The target is a bacterial PTS EIIB type-3 domain-containing protein.

Target sequence: MKKIFLFCDAGMSTSLLVSKMLEVVNKHNLDIHIEANPCIKAQALIQDQKPDCVLLGPQVRFMLGKMEDICKPLNIPVDAIDSVAYGAMDGEKVLKSAIRMIKKSQAK

Starting antibody Fv, with heavy (HC) and light (LC) chains each numbered sequentially: VH: EVQLVESGGGLVQPGGSLKLSCAASGFTSDKYVTNWVRQAPGKGLEWVARIIHDDVIDDTYYADSVKDRFTISRDDSKNTAYLQMNNLKTEDTAVYYCARGPFDYGNYFEYWGQGTLVTVSS VL: QTVVTQEPSLTVSPGGTVTLTCGSSTGAVTTGNQANWVQQKPGQAPRGLIGSTSNRYSGTPARFSGSLLGGKAALTLSGVQPEDEAEYYCLLGYSGTEVFGGGTKLTVL

All structures and binding effects here are computed predictions, and none has been measured experimentally.

## Candidate 1

Problem: What do HC D54W and LC T97Q do to the starting design?

Solution: Predicted affinity falls sharply. HC Asp54, in CDR-H2, originally forms a salt bridge with target Lys96, while the LC Thr97 backbone, in CDR-L3, hydrogen-bonds to target Asn29. The mutant cannot be placed reliably, so losing the charge pair is only a plausible cause.

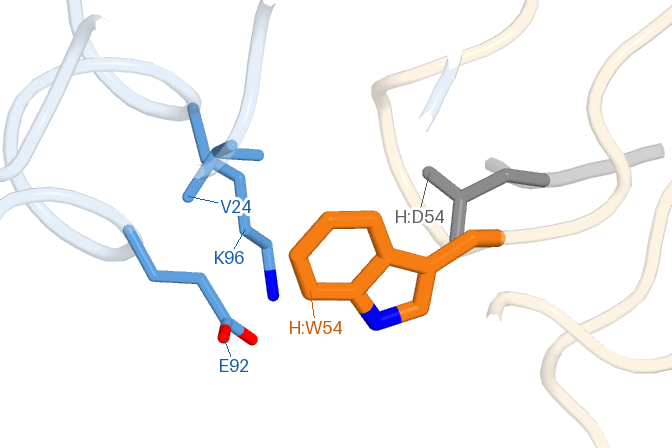
HC D54W, with the old side chain gray, the new one orange, and target Val24, Glu92 and Lys96 blue. In every panel, a dashed line is a polar contact in that particular model; the text counts only contacts that most of the models share.

## Candidate 2

Problem: How about HC D54N with LC S95T?

Solution: The calculation strongly disfavors them. The LC Ser95 backbone originally bonds to target Asn29, but the new contacts are uncertain. Asparagine keeps roughly the shape of HC Asp54 without its charge, hinting that charge matters opposite target Lys96.

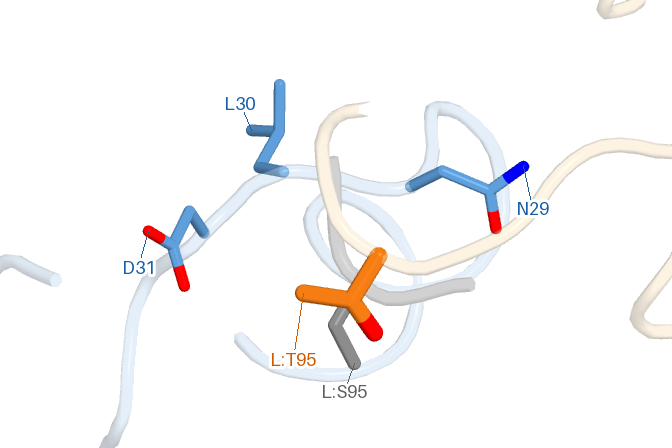
LC S95T beside target Asn29, Leu30 and Asp31.

## Candidate 3

Problem: What follows from HC F103Y, in CDR-H3, and LC S95R?

Solution: They are predicted to boost binding, making this the current lead. HC Tyr103 keeps phenylalanine's packing against target His28, loses the backbone bond to it, and gains a hydrogen bond to target Glu92, a suitable partner for a hydroxyl. The long LC Arg95 trades serine's bond to target Asn29 for packing against Val25 and bonds to Asn26 and the Ile32 backbone. Either mutation could be responsible.

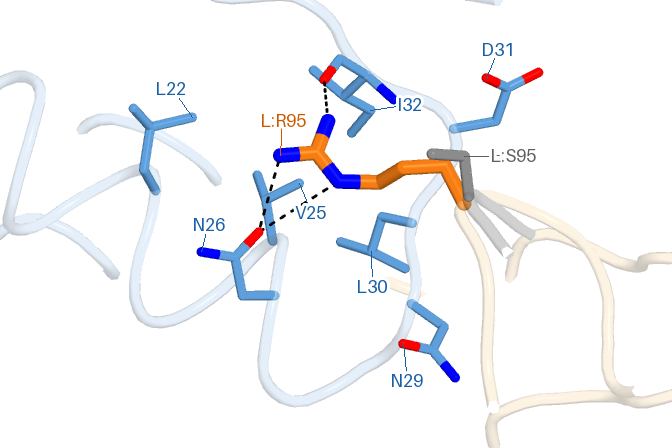
LC S95R among target Val25, Asn26, Asn29 and Ile32.

## Candidate 4

Problem: How does the current lead respond to HC V56W and HC G106Q?

Solution: It becomes a far poorer predicted binder, with no dependable pose. HC Val56 normally nestles against Lys96, Ile99 and Arg100 on a target helix, whereas HC Gly106 only grazes target Lys27. Tryptophan may be too bulky for valine's place.

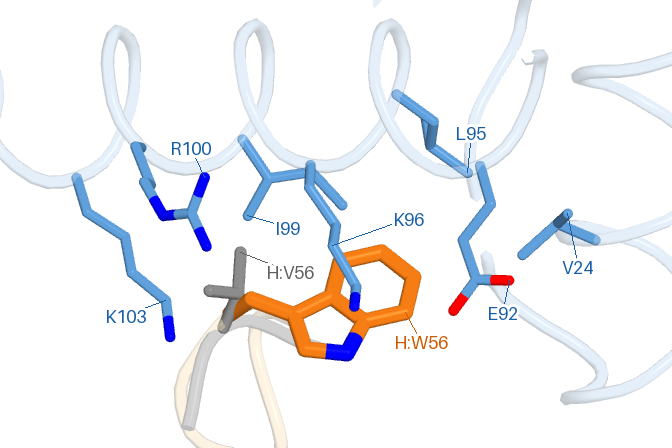
HC V56W facing target Lys96, Ile99, Arg100 and Lys103.

## Candidate 5

Problem: What if HC Y105R accompanies the reversion LC R95S?

Solution: Predicted affinity is about unchanged, and the current lead stays. Either residue at HC 105 just brushes target Lys27. LC Ser95 gives up arginine's contacts with target Val25, Asn26 and Ile32, suggesting they are dispensable unless the HC mutation compensates.

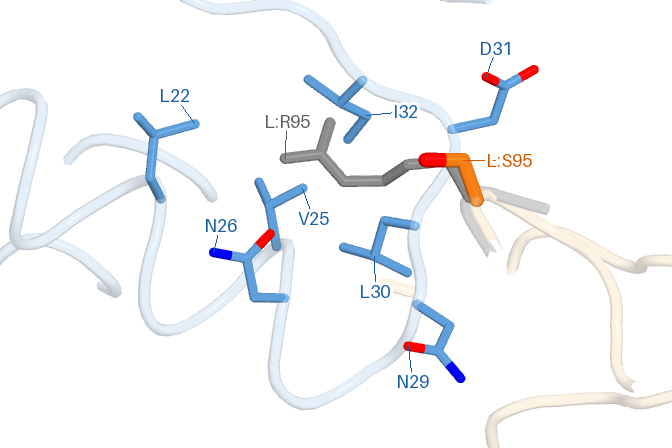
LC R95S near target Val25, Asn26, Asn29 and Ile32.

## Candidate 6

Problem: How do HC D54A and LC T97V fare?

Solution: They are predicted to diminish binding greatly. Alanine drops the salt bridge to target Lys96, and HC Tyr103 loses its bond to target Glu92. HC Asp55 takes over the bridge and the LC Val97 backbone bonds to target Asn29, but these apparently cannot compensate.

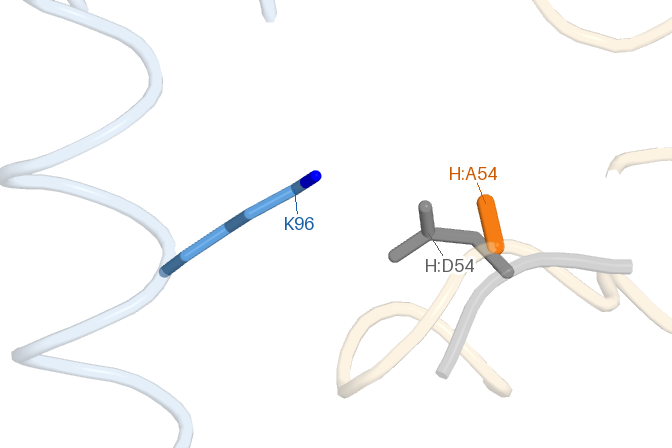
HC D54A opposite target Lys96.

## Candidate 7

Problem: What comes of HC Y105F with LC Y94K?

Solution: The calculation shows no clear preference, so neither is kept. HC 105 still only skims target Lys27. Backbone bonds to target Asn29 form along LC 94 to 97, perhaps balancing the contacts LC Arg95 loses with target Val25 and Asn26.

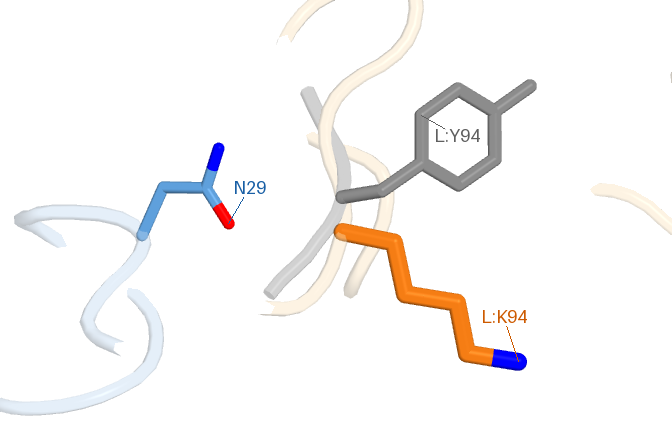
LC Y94K beside target Asn29.

## Candidate 8

Problem: What happens with HC I52L and, in CDR-L1, LC Q34G?

Solution: Predicted affinity falls steeply. HC 52 remains marginal, but glycine removes LC Gln34's bonds to the backbone of target Asn26 and Lys27. HC Arg50 also loses its bonds to the target backbone. New contacts from HC Tyr105 seem a poor replacement for this polar network.

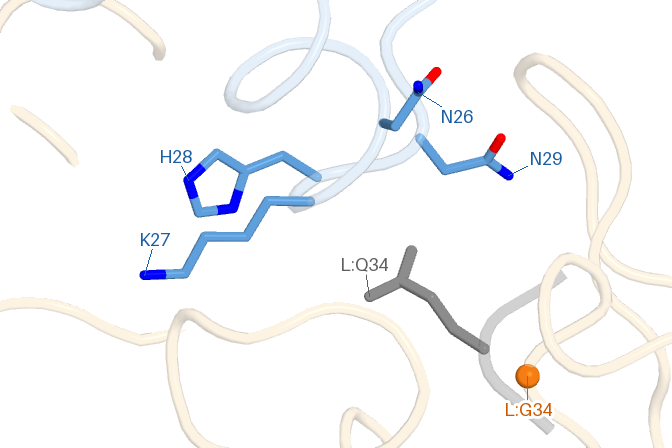
LC Q34G alongside target Asn26, Lys27, His28 and Asn29.

## Candidate 9

Problem: What is the effect of adding acids through HC G101D and LC G32E?

Solution: The result is a better predicted binder and becomes the current lead. Direct contacts do not explain it: HC 101 has no stable target contact before or after, and LC 32 stays at the fringe of target Asn26. Replacing flexible glycines may reshape the loops, since HC Asn107 gains a backbone bond to target Lys27 and packs against Asn29.

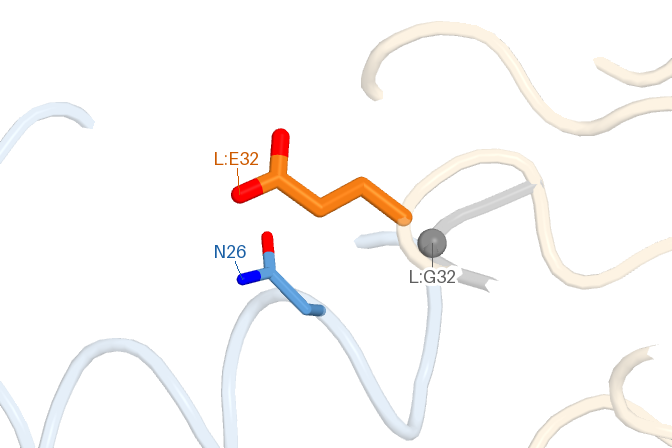
LC G32E near target Asn26.

## Candidate 10

Problem: How do the hydrophobic mutations HC G106L and LC Q34I compare?

Solution: The calculation disfavors them. HC Leu106 rests against target Lys27, which glycine hardly reaches, and LC Ile34 against target Asn29. Isoleucine cannot keep glutamine's bond to the target Asn26 backbone, which may outweigh the added packing.

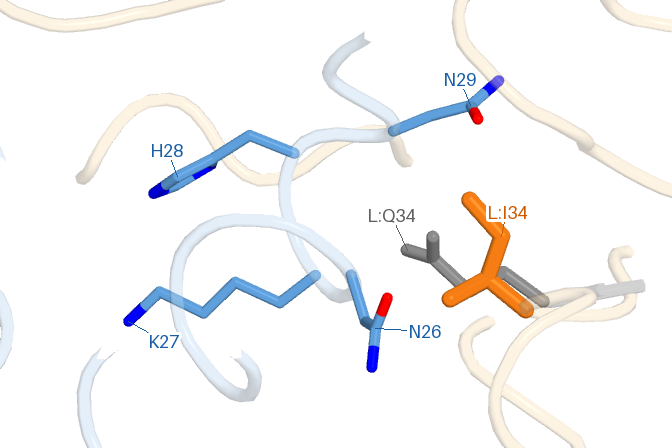
LC Q34I with target Asn26, Lys27, His28 and Asn29.

## Candidate 11

Problem: What about HC R50F and HC D104S?

Solution: Predicted affinity falls. HC Phe50 lies against target Asn29 but lacks arginine's hydrogen bond to its backbone. HC 104 and Asn107 both lose backbone bonds to target Lys27. Packing again seems an inadequate substitute for polar contacts here.

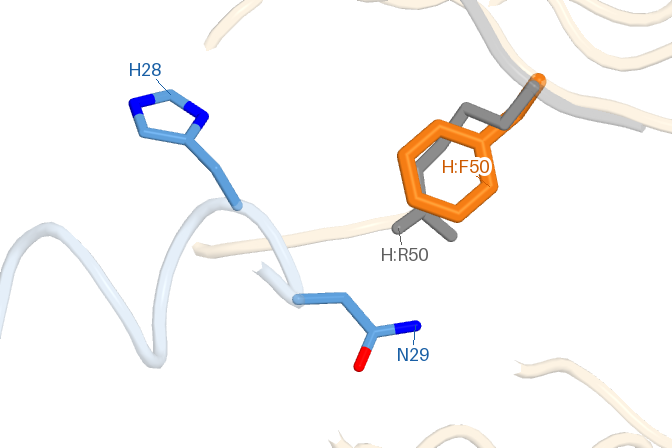
HC R50F beside target His28 and Asn29.

## Candidate 12

Problem: Where do HC D54E and LC T97I take the design?

Solution: Predicted affinity rises, and both join the current lead. HC Glu54 preserves the salt bridge to target Lys96, and LC Ile97 preserves the backbone bond to target Asn29. HC Tyr103 switches its hydrogen bond from target Glu92 to His28. Glutamate's longer reach may suit the bridge, though its effect is not isolated.

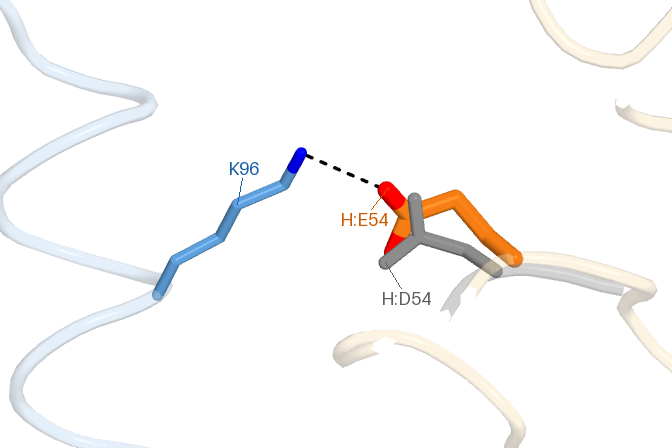
HC D54E opposite target Lys96.

## Candidate 13

Problem: What do HC R50Q and HC V56Y do together?

Solution: They give a much poorer predicted binder whose placement is uncertain. Shortening HC Arg50 may break its bond to the target Asn29 backbone, while a ring replacing HC Val56 may crowd the target helix around Ile99.

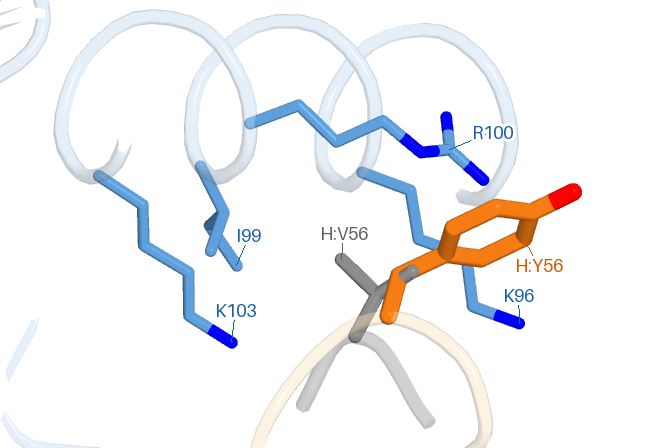
HC V56Y overlaid on the earlier pose, with target Lys96, Ile99, Arg100 and Lys103.

## Candidate 14

Problem: How does HC V56E perform alongside HC D104H?

Solution: The pair is heavily disfavored by the calculation. HC Glu56 exchanges valine's packing for a salt bridge with target Arg100, but the pose shifts and HC Asp58 loses its bridge to target Lys103. HC His104 also loses the backbone bond to target Lys27. A new charge pair apparently does not repay this disruption.

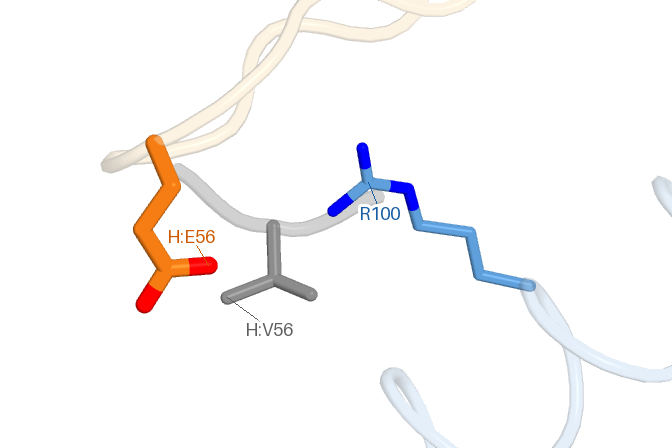
HC V56E near target Arg100, with the old binder overlaid on the new pose.

## Candidate 15

Problem: What results from HC Y103D and HC Y105V?

Solution: They are predicted to diminish binding substantially. HC Tyr103's packing and hydrogen bond with target His28 vanish, as does HC Tyr105's faint touch on target Lys27. Salt bridges appear elsewhere, but losing the ring against target His28 probably costs more.

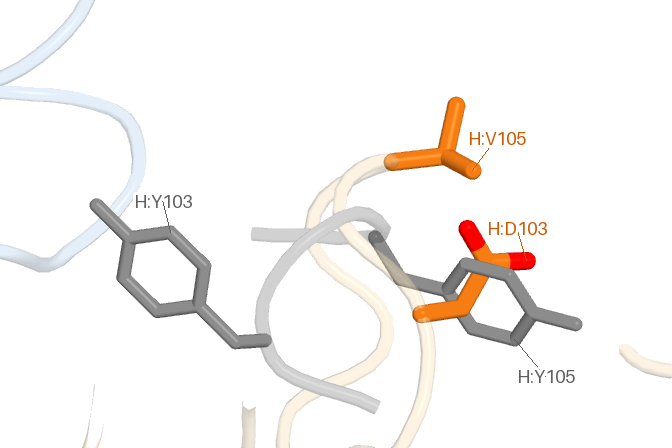
HC Y103D and Y105V, with the old binder overlaid on the new pose and no target residue close enough to draw.

## Candidate 16

Problem: How does CDR-H2 respond to HC I52V and HC I57F?

Solution: Predicted binding holds about level, and the current lead is retained. HC Phe57 keeps isoleucine's packing against target Leu30 and Lys96 and extends it to Val24, Leu95 and Ile99. Meanwhile HC Val52 slips out of contact and HC Tyr61 stops packing against target Leu30, possibly cancelling any gain.

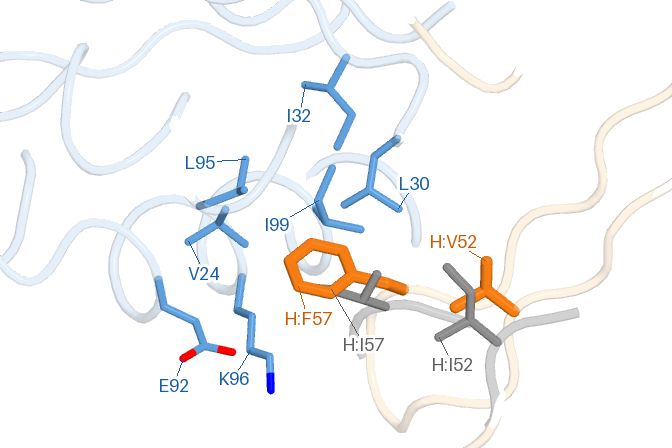
HC I57F and I52V near target Val24, Leu30, Leu95, Lys96 and Ile99.

## Candidate 17

Problem: What do LC G93L and LC E98N bring to CDR-L3?

Solution: Predicted affinity falls a long way, and no reliable complex emerges. In the current lead, LC Gly93 sits at the edge of target Asn29 and LC Glu98 hydrogen-bonds to it. Leucine may crowd the loop, or the shorter asparagine may not reach.

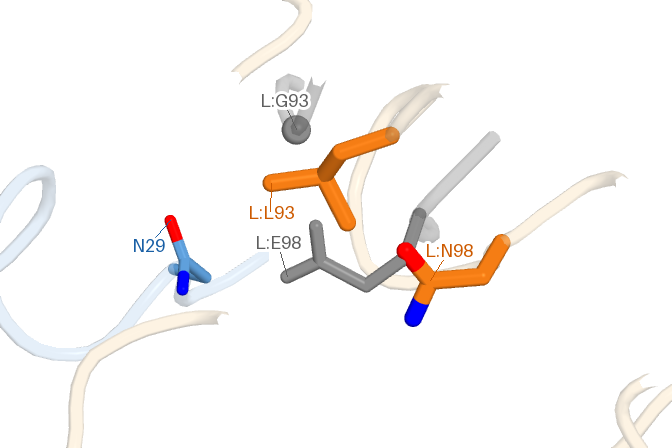
LC G93L and E98N around target Asn29.

## Candidate 18

Problem: How does LC Q34G fare with LC R95N?

Solution: The calculation strongly disfavors the pair and leaves its pose unresolved. Beforehand, LC Gln34 bonds to the target Asn26 backbone, and the LC Arg95 backbone to target Asn29. Together with candidates 8 and 10, this suggests that the glutamine matters.

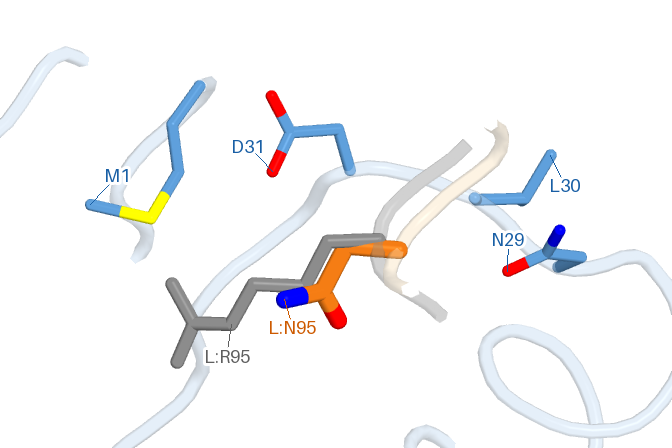
LC R95N overlaid on the earlier pose, with target Met1, Asn29, Leu30 and Asp31.

## What the predictions favor

Candidate 12 is the best overall and a far better predicted binder than the start. It carries HC D54E, G101D and F103Y, plus LC G32E, S95R and T97I.

Final sequence: VH: EVQLVESGGGLVQPGGSLKLSCAASGFTSDKYVTNWVRQAPGKGLEWVARIIHEDVIDDTYYADSVKDRFTISRDDSKNTAYLQMNNLKTEDTAVYYCARDPYDYGNYFEYWGQGTLVTVSS VL: QTVVTQEPSLTVSPGGTVTLTCGSSTGAVTTENQANWVQQKPGQAPRGLIGSTSNRYSGTPARFSGSLLGGKAALTLSGVQPEDEAEYYCLLGYRGIEVFGGGTKLTVL

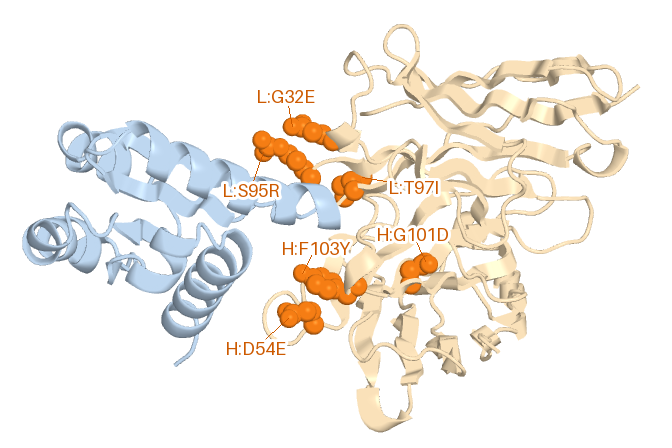
The final complex, with the target pale blue, the binder pale orange and the mutated side chains as orange spheres.

Because the mutations come in pairs, individual preferences are inferences. Against the target's basic helix, the predictions favor an acid at HC 54 for target Lys96, a compact valine at HC 56, and a hydrophobic residue at HC 57. HC Asp58 and Asp59 form salt bridges with target Lys103 and Lys2, and HC Tyr61 lies against target Leu30 and Asp31, though these binder positions are never varied.

Along target Asn26 to Asn29, the predictions favor an aromatic residue at HC 103 against target His28, with tyrosine in the best design, and the hydrogen-bond donors HC Arg50 and LC Gln34 facing the target backbone. CDR-L3 holds target Asn29 through its backbone and LC Glu98, so loop shape may matter more than side-chain identity at LC 94, 95 and 97.

The calculations argue against neutralizing HC 54, placing a large ring or an acid at HC 56, removing the ring at HC 103, stripping the donors from HC 50 or LC 34, and replacing LC Gly93 and Glu98 together.